The target was the KH-like domain of Der, a ribosome-assembly GTPase from Streptococcus thermophilus.

Target sequence: RRISSAVLNDVIMDAIAINPTPTDKGKRLKIFYGTQVSVKPPTFVIFVNEEELMHFSYMRFLENQIRQAFGFEGTPIHLIARKRK

Starting nanobody, numbered sequentially along its chain: EVQLVESGGGLVKPGGSLRLSCAASGFTLSDYSMAWFRQAPGKEREFVSKINILGRILYADSVKGRFTISRDNAKNSLYLQMNSLRAEDTAVYYCARQGGSRDIQDLIWGQGTLVTVSS

Predicted structure:
Amino acid sequence: RRISSAVLNDVIMDAIAINPTPTDKGKRLKIFYGTQVSVKPPTFVIFVNEEELMHFSYMRFLENQIRQAFGFEGTPIHLIARKRK
Amino acid sequence: EVQLVESGGGLVKPGGSLRLSCAASGFTLSDYSMAWFRQAPGKEREFVSKINILGRILYADSVKGRFTISRDNAKNSLYLQMNSLRAEDTAVYYCARQGGSRDIQDLIWGQGTLVTVSS
């Protein structure tokens, strides 16, 4: 199942509104956008300012928000953080 | 040219109501997540309400039950109905559009409309 980037990013923005991105030593994780790169399993790349700022707990939070929003309960999904060029 | 123009601000007594409007031009409003933010003097701009592309609605806890966001796609406009207004709602209110596909947090802002809640 493929999800449009517009709808995926809608969900990402809702998630950030609920739980703001983390700050580490004065630097805040910024998420620029996400996109789906694979369907088996559903795999999403989240483009960020610094990959190291994407803490494991925040990655889990995003996974759960995406899983809930698109009906992937019980389905393995993968999120990958990548620094935007 | 993408533009957002807010209107409807003014002076209102506590407990009163106002309806804010945001006229969008240069894009189709229903293609984007749209939001209201506000900024009180000396404070950071804060989230008020959002309506996403799918029509899902979020409110900040401080305004739930009192404010209602809506949109009118035929008029390409976003609205905020504000009821039971309090002194702490005094702020400049901004309409915002979600950023483009490469930076969703780079919002496009209107110039704002002032709401003053005072006796």
């Amino acid at each position: 199942r493929r999800i449009s980037s517009a709808v995926l990013n809608d969900v990402i923005m809702d998630a950030i509104a609920i739980n703001p991105t983390p700050t580490d030593k004065g630097k805040r994780l910024k998420i620029f956008y996400g996109t789906q790169v694979s369907v088996k399993p559903p795999t999403f790349v989240i483009f960020v300012n610094e990959e190291e700022l994407m803490h494991f707990s925040y990655m889990r939070f995003l996974e759960n928000q995406i899983r809930q929003a698109f009906g992937f309960e019980g389905t393995p999904i993968h999120l990958i953080a990548r620094k935007r060029k | 040219e993408v533009q957002l123009v807010e209107s409807g601000g003014g002076l209102v007594k506590p407990g009163g109501s106002l309806r804010l409007s945001c006229a969008a031009s240069g894009f189709t409003l229903s293609d984007y997540s749209m939001a209201w933010f506000r900024q009180a003097p000396g404070k950071e701009r804060e989230f008020v309400s959002k309506i996403n592309i799918l029509g899902r609605i979020l409110y900040a806890d401080s305004v739930k039950g009192r404010f209602t966001i809506s949109r009118d796609n035929a008029k390409n406009s976003l609205y905020l109905q504000m009821n039971s207004l309090r002194a702490e709602d005094t702020a400049v209110y901004y309409c915002a559009r979600q950023g483009g596909s490469r930076d969703i947090q780079d919002l496009i802002w209107g110039q704002g409309t002032l709401v003053t809640v005072s006796s």

The site on the target combined a helix, bearing acidic Asp10 and Asp14 around hydrophobic Met13, with a strand carrying Phe32 and Tyr33 and the loop residues Lys30, Ile31 and Arg84. All structures and binding effects described here were predicted by computation, and none was measured. Each candidate was compared with its parent, the best design up to that point, and every mutation was in the binder.

## Candidate 1: CDR2 and CDR3

Lys50Arg, Arg102Glu and Ile104His came first. Lys50 had formed a salt bridge with target Asp14, and Arg102 had touched target Tyr33 and Arg84. Ile104 had nestled among target Asn9, Ile12, Met13 and Tyr33, pairing its backbone with that of Phe32.

For binding to the target, the combination was predicted to be harmful. No reliable pose emerged. Polar histidine may have suited the largely hydrophobic surroundings poorly, but its effect was not isolated.

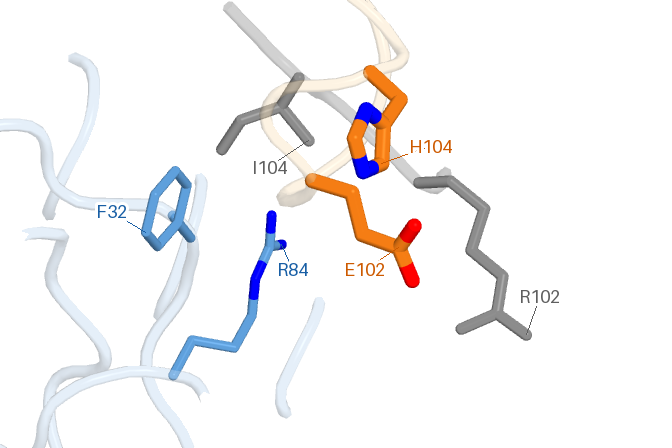
Ile104His and Arg102Glu near target Phe32 and Arg84, with the parent overlaid on the new pose, old side chains gray, new ones orange and target residues blue. Dashes in these pictures mark polar contacts in a single prediction; a bond that most other predictions lack is treated as absent in the text.

## Candidate 2: Positions 29 and 102

Arg102Glu was next paired with Leu29Ile, at a CDR1 position with no lasting target contact.

This variant's predicted affinity was probably lower than the parent's. Its placement on the target was uncertain, so contacts offered no explanation.

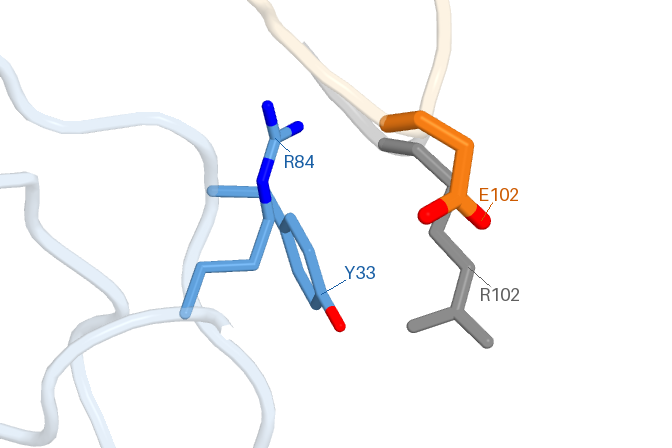
Arg102Glu beside target Tyr33 and Arg84.

## Candidate 3: Position 102 alone

Arg102Glu by itself replaced the arginine that lay against target Tyr33 and hydrogen-bonded to it.

The modelled interaction kept about the strength of the parent's. Glu102 lost Tyr33 but retained the backbone hydrogen bond to target Arg84, while binder Lys50 gained contact with target Met13. The arginine side chain therefore seemed dispensable.

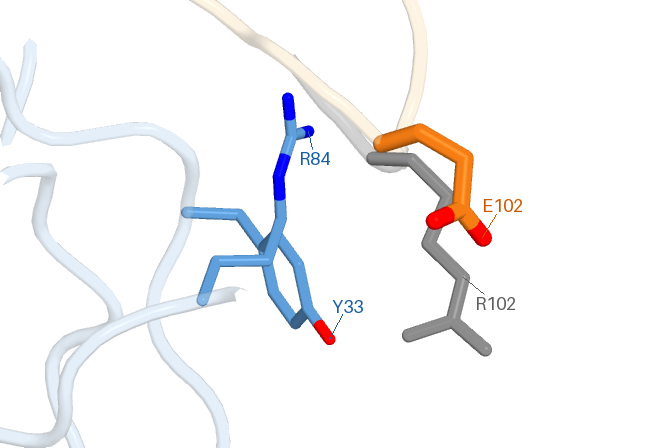
The lone Arg102Glu mutation, with target Tyr33 and Arg84.

## Candidate 4: Two amides

Asn52Tyr and Gln105Thr were combined. Asn52 had touched target Asp10 and hydrogen-bonded to Asp14, while Gln105 had rested on target Met13 and bonded to the Ile31 backbone.

For predicted binding, the pair was essentially inconsequential. Tyr52 lay against both aspartates and kept the hydrogen bond, but Thr105 only grazed the target and binder Lys50 lost its salt bridge. Gains and losses may have cancelled.

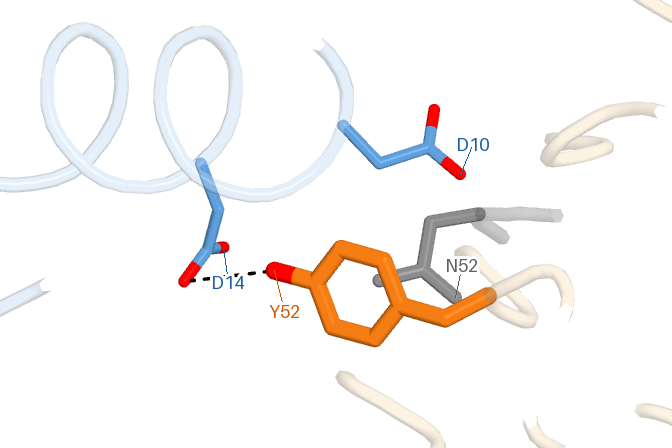
Asn52Tyr beside target Asp10 and Asp14.

## Candidate 5: Aromatics in CDR3

Ser101Glu, Arg102Tyr and Gln105Phe replaced a serine that skimmed target Tyr33, the arginine bonded to that tyrosine, and the glutamine spanning target Met13 and Ile31.

Computed affinity was lower than the parent's, and no dependable pose was found. Phenylalanine could not have supplied glutamine's side-chain hydrogen bond and may have been too bulky, though any of the mutations could have contributed.

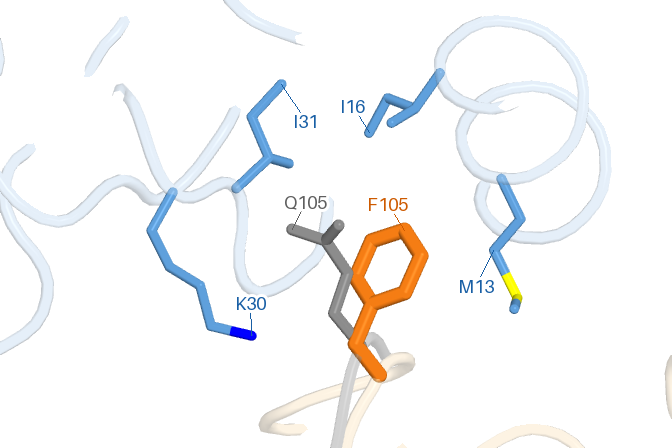
Gln105Phe among target Met13, Ile16, Lys30 and Ile31.

## Candidate 6: A serine and two glutamates

Asn52Ser shortened a residue touching the target's helical aspartates, while Ser101Glu and Arg102Glu placed acids near target Tyr33.

The predicted interaction roughly matched the parent's, and the starting design remained the parent. Glu101 reached target Ser5 and Tyr33, but Ser52 made only faint contact and Glu102 kept just its backbone bond to target Arg84, suggesting an even trade.

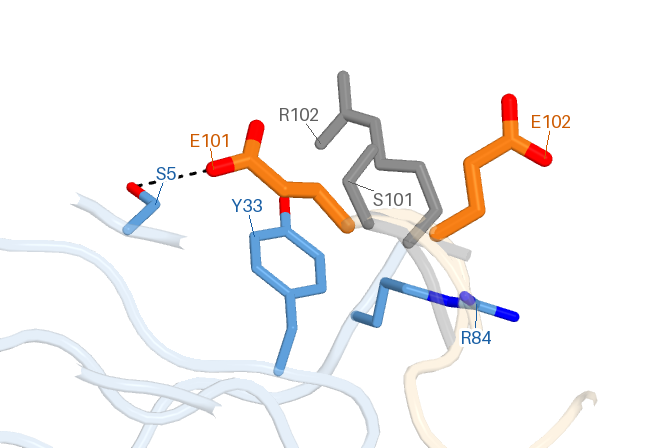
Arg102Glu and Ser101Glu with target Ser5, Tyr33 and Arg84.

## Candidate 7: Positions 102, 105 and 106

Arg102Glu was joined by Gln105Gly, which removed the side chain contacting target Met13 and Ile31, and Asp106Glu, at a position without steady contact.

For binding to the target, this set was predicted to be highly beneficial, and it became the parent. The binder shifted. Glu102 settled against target Phe32 and formed a salt bridge with Arg84, while Gly105 only brushed target Ile16 and Glu106 remained unengaged. Binder Phe47 reached target Ile18 and binder Arg56 paired with target Asp10, as binder Asn52 lost its aspartate contacts.

Small, flexible glycine may have permitted the new seating. Since Arg102Glu alone had been neutral, the gain apparently required at least one of its companions.

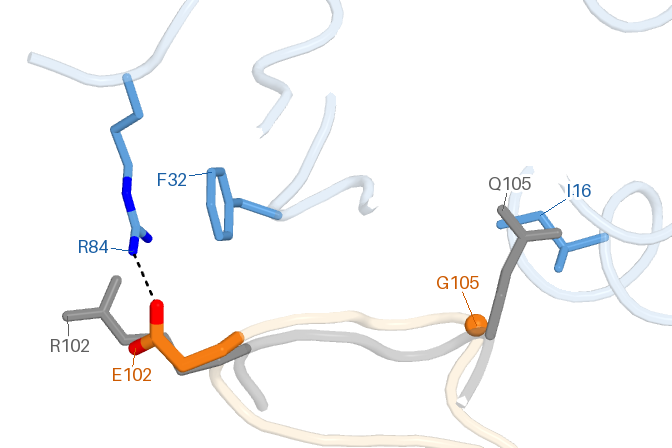
Arg102Glu and Gln105Gly near target Ile16, Phe32 and Arg84, with the parent overlaid on the new pose.

## Candidate 8: Charges at 101 and 102

Ser101Glu and Glu102Arg changed a serine that grazed target Arg84 and the glutamate that formed a salt bridge with it.

The variant's predicted affinity was far lower than the parent's, and its pose was unresolved. Arginine, tolerated in the starting design, may now have been repelled by target Arg84.

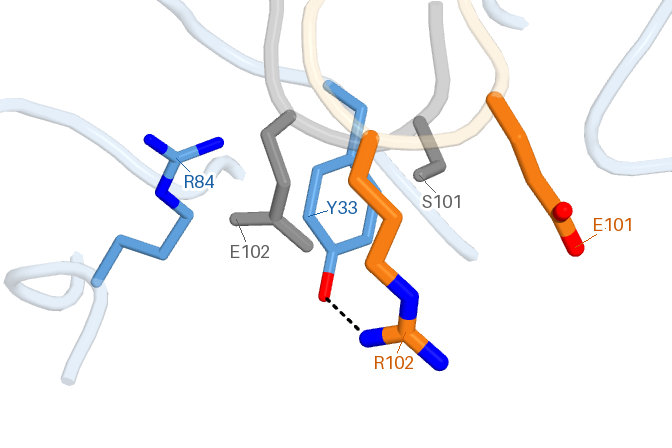
Glu102Arg and Ser101Glu near target Tyr33 and Arg84, with the parent superimposed.

## Candidate 9: Tryptophan in CDR1

Ser33Trp greatly enlarged a binder residue that scarcely reached target Met13.

The modelled interaction held about the parent's strength, and the mutation was not kept. Trp33 leaned on target Met13 and hydrogen-bonded to Asp14. However, the pose moved, separating binder Phe47 from target Ala17 and Ile18 and binder Arg56 from target Asp10. The local gain was plausibly offset by these losses.

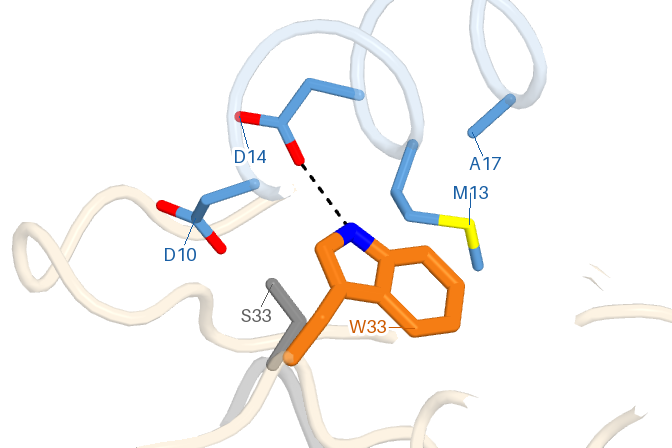
Ser33Trp near target Asp10, Met13, Asp14 and Ala17, with the parent superimposed.

## Candidate 10: Glutamate and tyrosine

Ser101Glu and Glu102Tyr again changed the residues beside target Arg84.

For predicted binding, they made little difference, and the parent stayed. Glu101 found no stable partner, while Tyr102 lay against target Phe32 and Lys85, perhaps compensating for the lost salt bridge. Candidate 8 differed from this one only at position 102, which pointed to arginine as its liability.

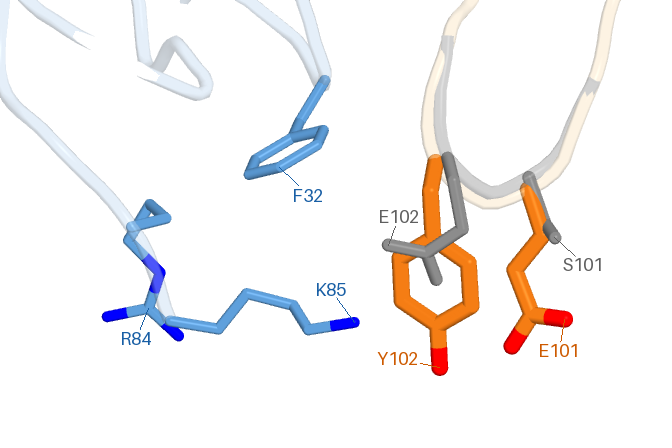
Glu102Tyr and Ser101Glu with target Phe32, Arg84 and Lys85.

## Candidate 11: Facing the helix

Ser33Leu, beside target Met13, came with Arg56His. Arg56 had formed salt bridges with target Asp10 and Asp14.

Computed affinity was far below the parent's, with no trustworthy pose. Shorter and mostly uncharged, histidine was probably a poor substitute opposite the aspartates, although leucine may also have interfered.

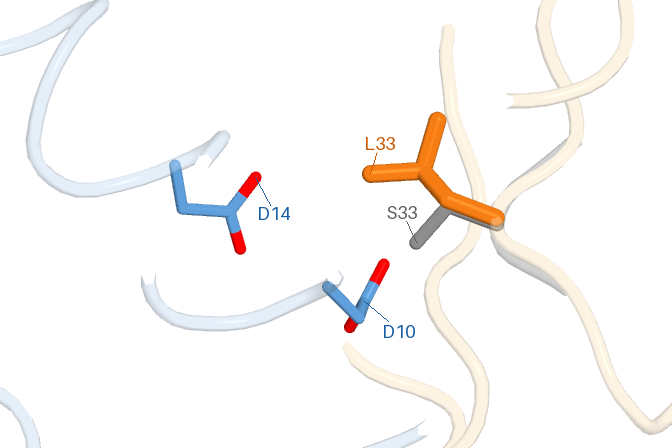
Ser33Leu near target Asp10 and Asp14, with the parent superimposed.

## Candidate 12: Positions 102 and 103

Glu102Trp and Asp103Glu enlarged neighbouring residues. Glu102 had engaged target Phe32 and Arg84, and Asp103 had rested on target Lys30.

The predicted interaction lost strength against the parent. Both new residues made only glancing contacts, and binder Ile104 lost a backbone hydrogen bond with target Ile31. The extra bulk may have unsettled the loop.

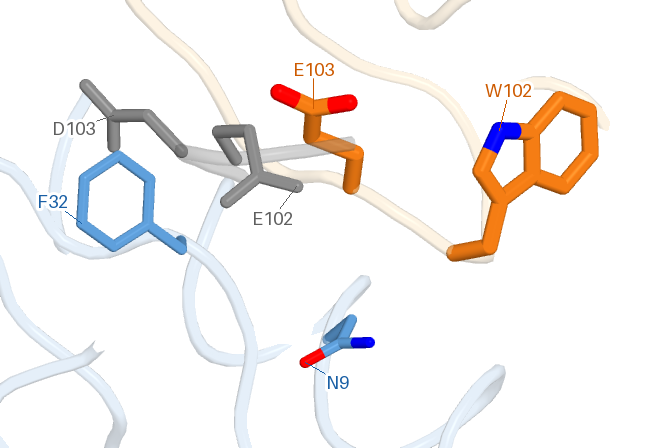
Glu102Trp and Asp103Glu near target Asn9 and Phe32, with the parent superimposed.

## Candidate 13: Positions 98 and 103

Gln98Phe replaced a glutamine that touched target Met13 and hydrogen-bonded to its backbone, while Asp103Gln neutralized the residue beside target Lys30.

For binding to the target, the pair was predicted to be beneficial, and it became the parent. Phe98 covered target Met13, Ile16 and Ala17, Gln103 paired backbones with target Phe32, and binder Lys50 gained a salt bridge to target Asp10. An aromatic ring plausibly suited this hydrophobic helix face better than an amide, though this candidate did not separate the two mutations.

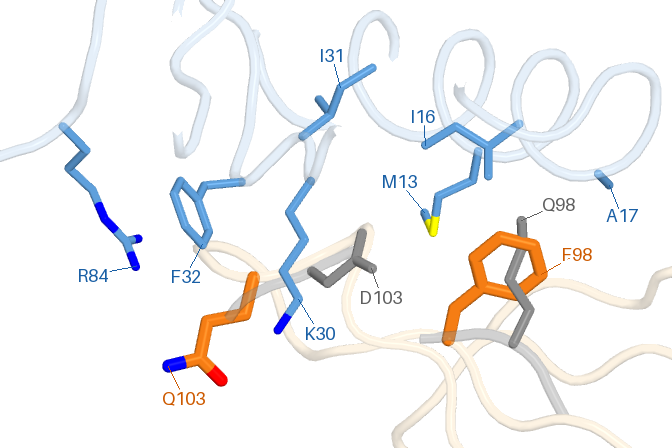
Gln98Phe and Asp103Gln with target residues including Met13, Ile16, Ala17 and Phe32.

## Candidate 14: Position 103 alone

Gln103Asp restored aspartate where glutamine had bonded to target Phe32 through its backbone.

Predicted affinity was higher than the parent's, so this candidate took its place. The backbone bond persisted, and contacts did not explain the gain, although attraction to nearby target Lys30 or Arg84 was conceivable. This design differed from candidate 7 only by Gln98Phe, isolating that mutation as favorable.

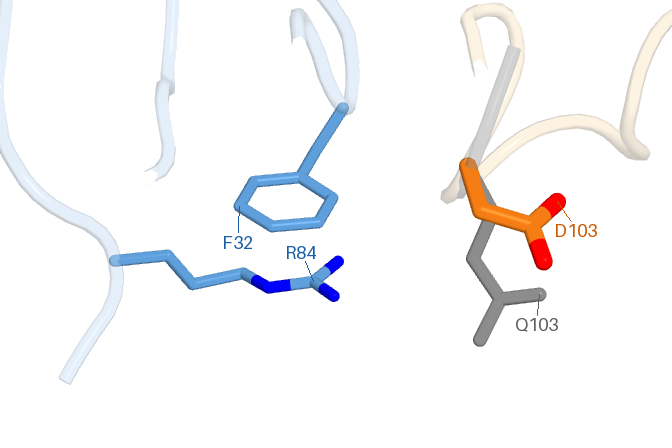
Gln103Asp beside target Phe32 and Arg84.

## Candidate 15: Smaller side chains

Asn52Ser, Phe98Gln and Glu106Asp were made together. In the parent, Asn52 hydrogen-bonded to target Asp10, Phe98 covered the helix, and Glu106 now formed a salt bridge with target Lys30.

The modelled interaction was weaker than the parent's. Ser52 kept the hydrogen bond, but Gln98 engaged target Met13 without reaching Ile16 or Ala17, and Asp106 lost Lys30. Reduced hydrophobic cover and the acid's shorter reach may both have mattered.

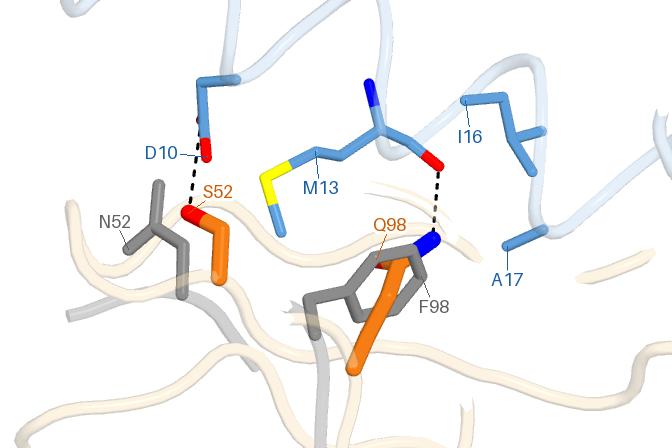
Phe98Gln and Asn52Ser with target Asp10, Met13, Ile16 and Ala17.

## Candidate 16: Positions 50, 56 and 104

Lys50Arg and Arg56His altered the basic partners of target Asp10 and Asp14, and Ile104Lys replaced the isoleucine lodged between the target's helix and strand.

For predicted binding, the set was very harmful, and no pose could be assigned confidently. Burying a charge at 104 and removing one at 56 were both plausible causes.

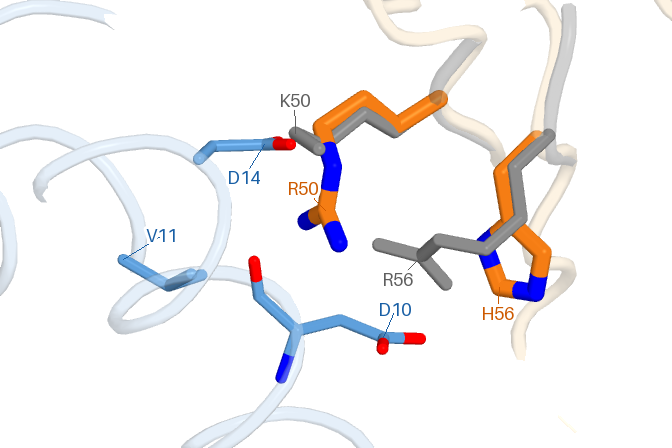
Lys50Arg and Arg56His near target Asp10, Val11 and Asp14, with the parent superimposed.

## What the predictions favored

Candidate 14 was the best design, carrying Gln98Phe, Arg102Glu, Gln105Gly and Asp106Glu. Its interface was confidently modelled, and its predicted binding was far better than the starting nanobody's.

Final sequence: EVQLVESGGGLVKPGGSLRLSCAASGFTLSDYSMAWFRQAPGKEREFVSKINILGRILYADSVKGRFTISRDNAKNSLYLQMNSLRAEDTAVYYCARFGGSEDIGELIWGQGTLVTVSS

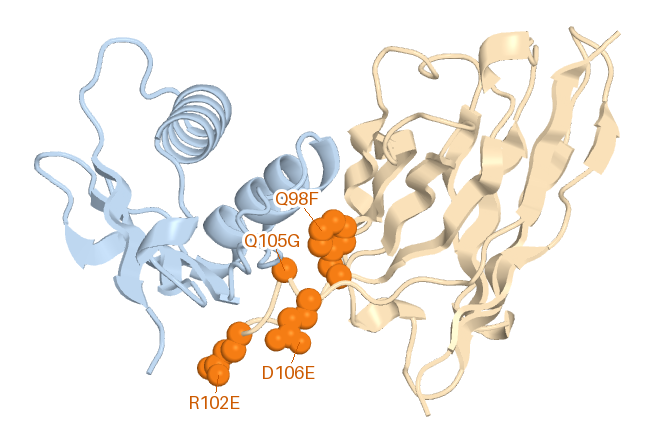
The final complex, with the target pale blue, the binder pale orange and side chains that differ from the start as orange spheres.

Along the target's helix, the predictions favored positive binder residues, Lys50 and Arg56, opposite Asp10 and Asp14, supported by polar Asn52. They also favored hydrophobic cover: binder Phe98 over target Met13, Ile16 and Ala17, framework Phe37 and Phe47 around target Ala17, and binder Ile104 between helix and strand.

Along target Ile31 and Phe32, the favored design paired backbones through binder residues 103 to 105, with aspartate preferred to glutamine at 103 and glycine at 105. Glutamate at 106 reached target Lys30, and either glutamate or tyrosine served at 102.

The predictions argued against arginine at 102 once the binder had shifted. Histidine or lysine at 104, histidine at 56, phenylalanine at 105, and tryptophan at 102 with glutamate at 103 also seemed best avoided, although each was tested only alongside other mutations.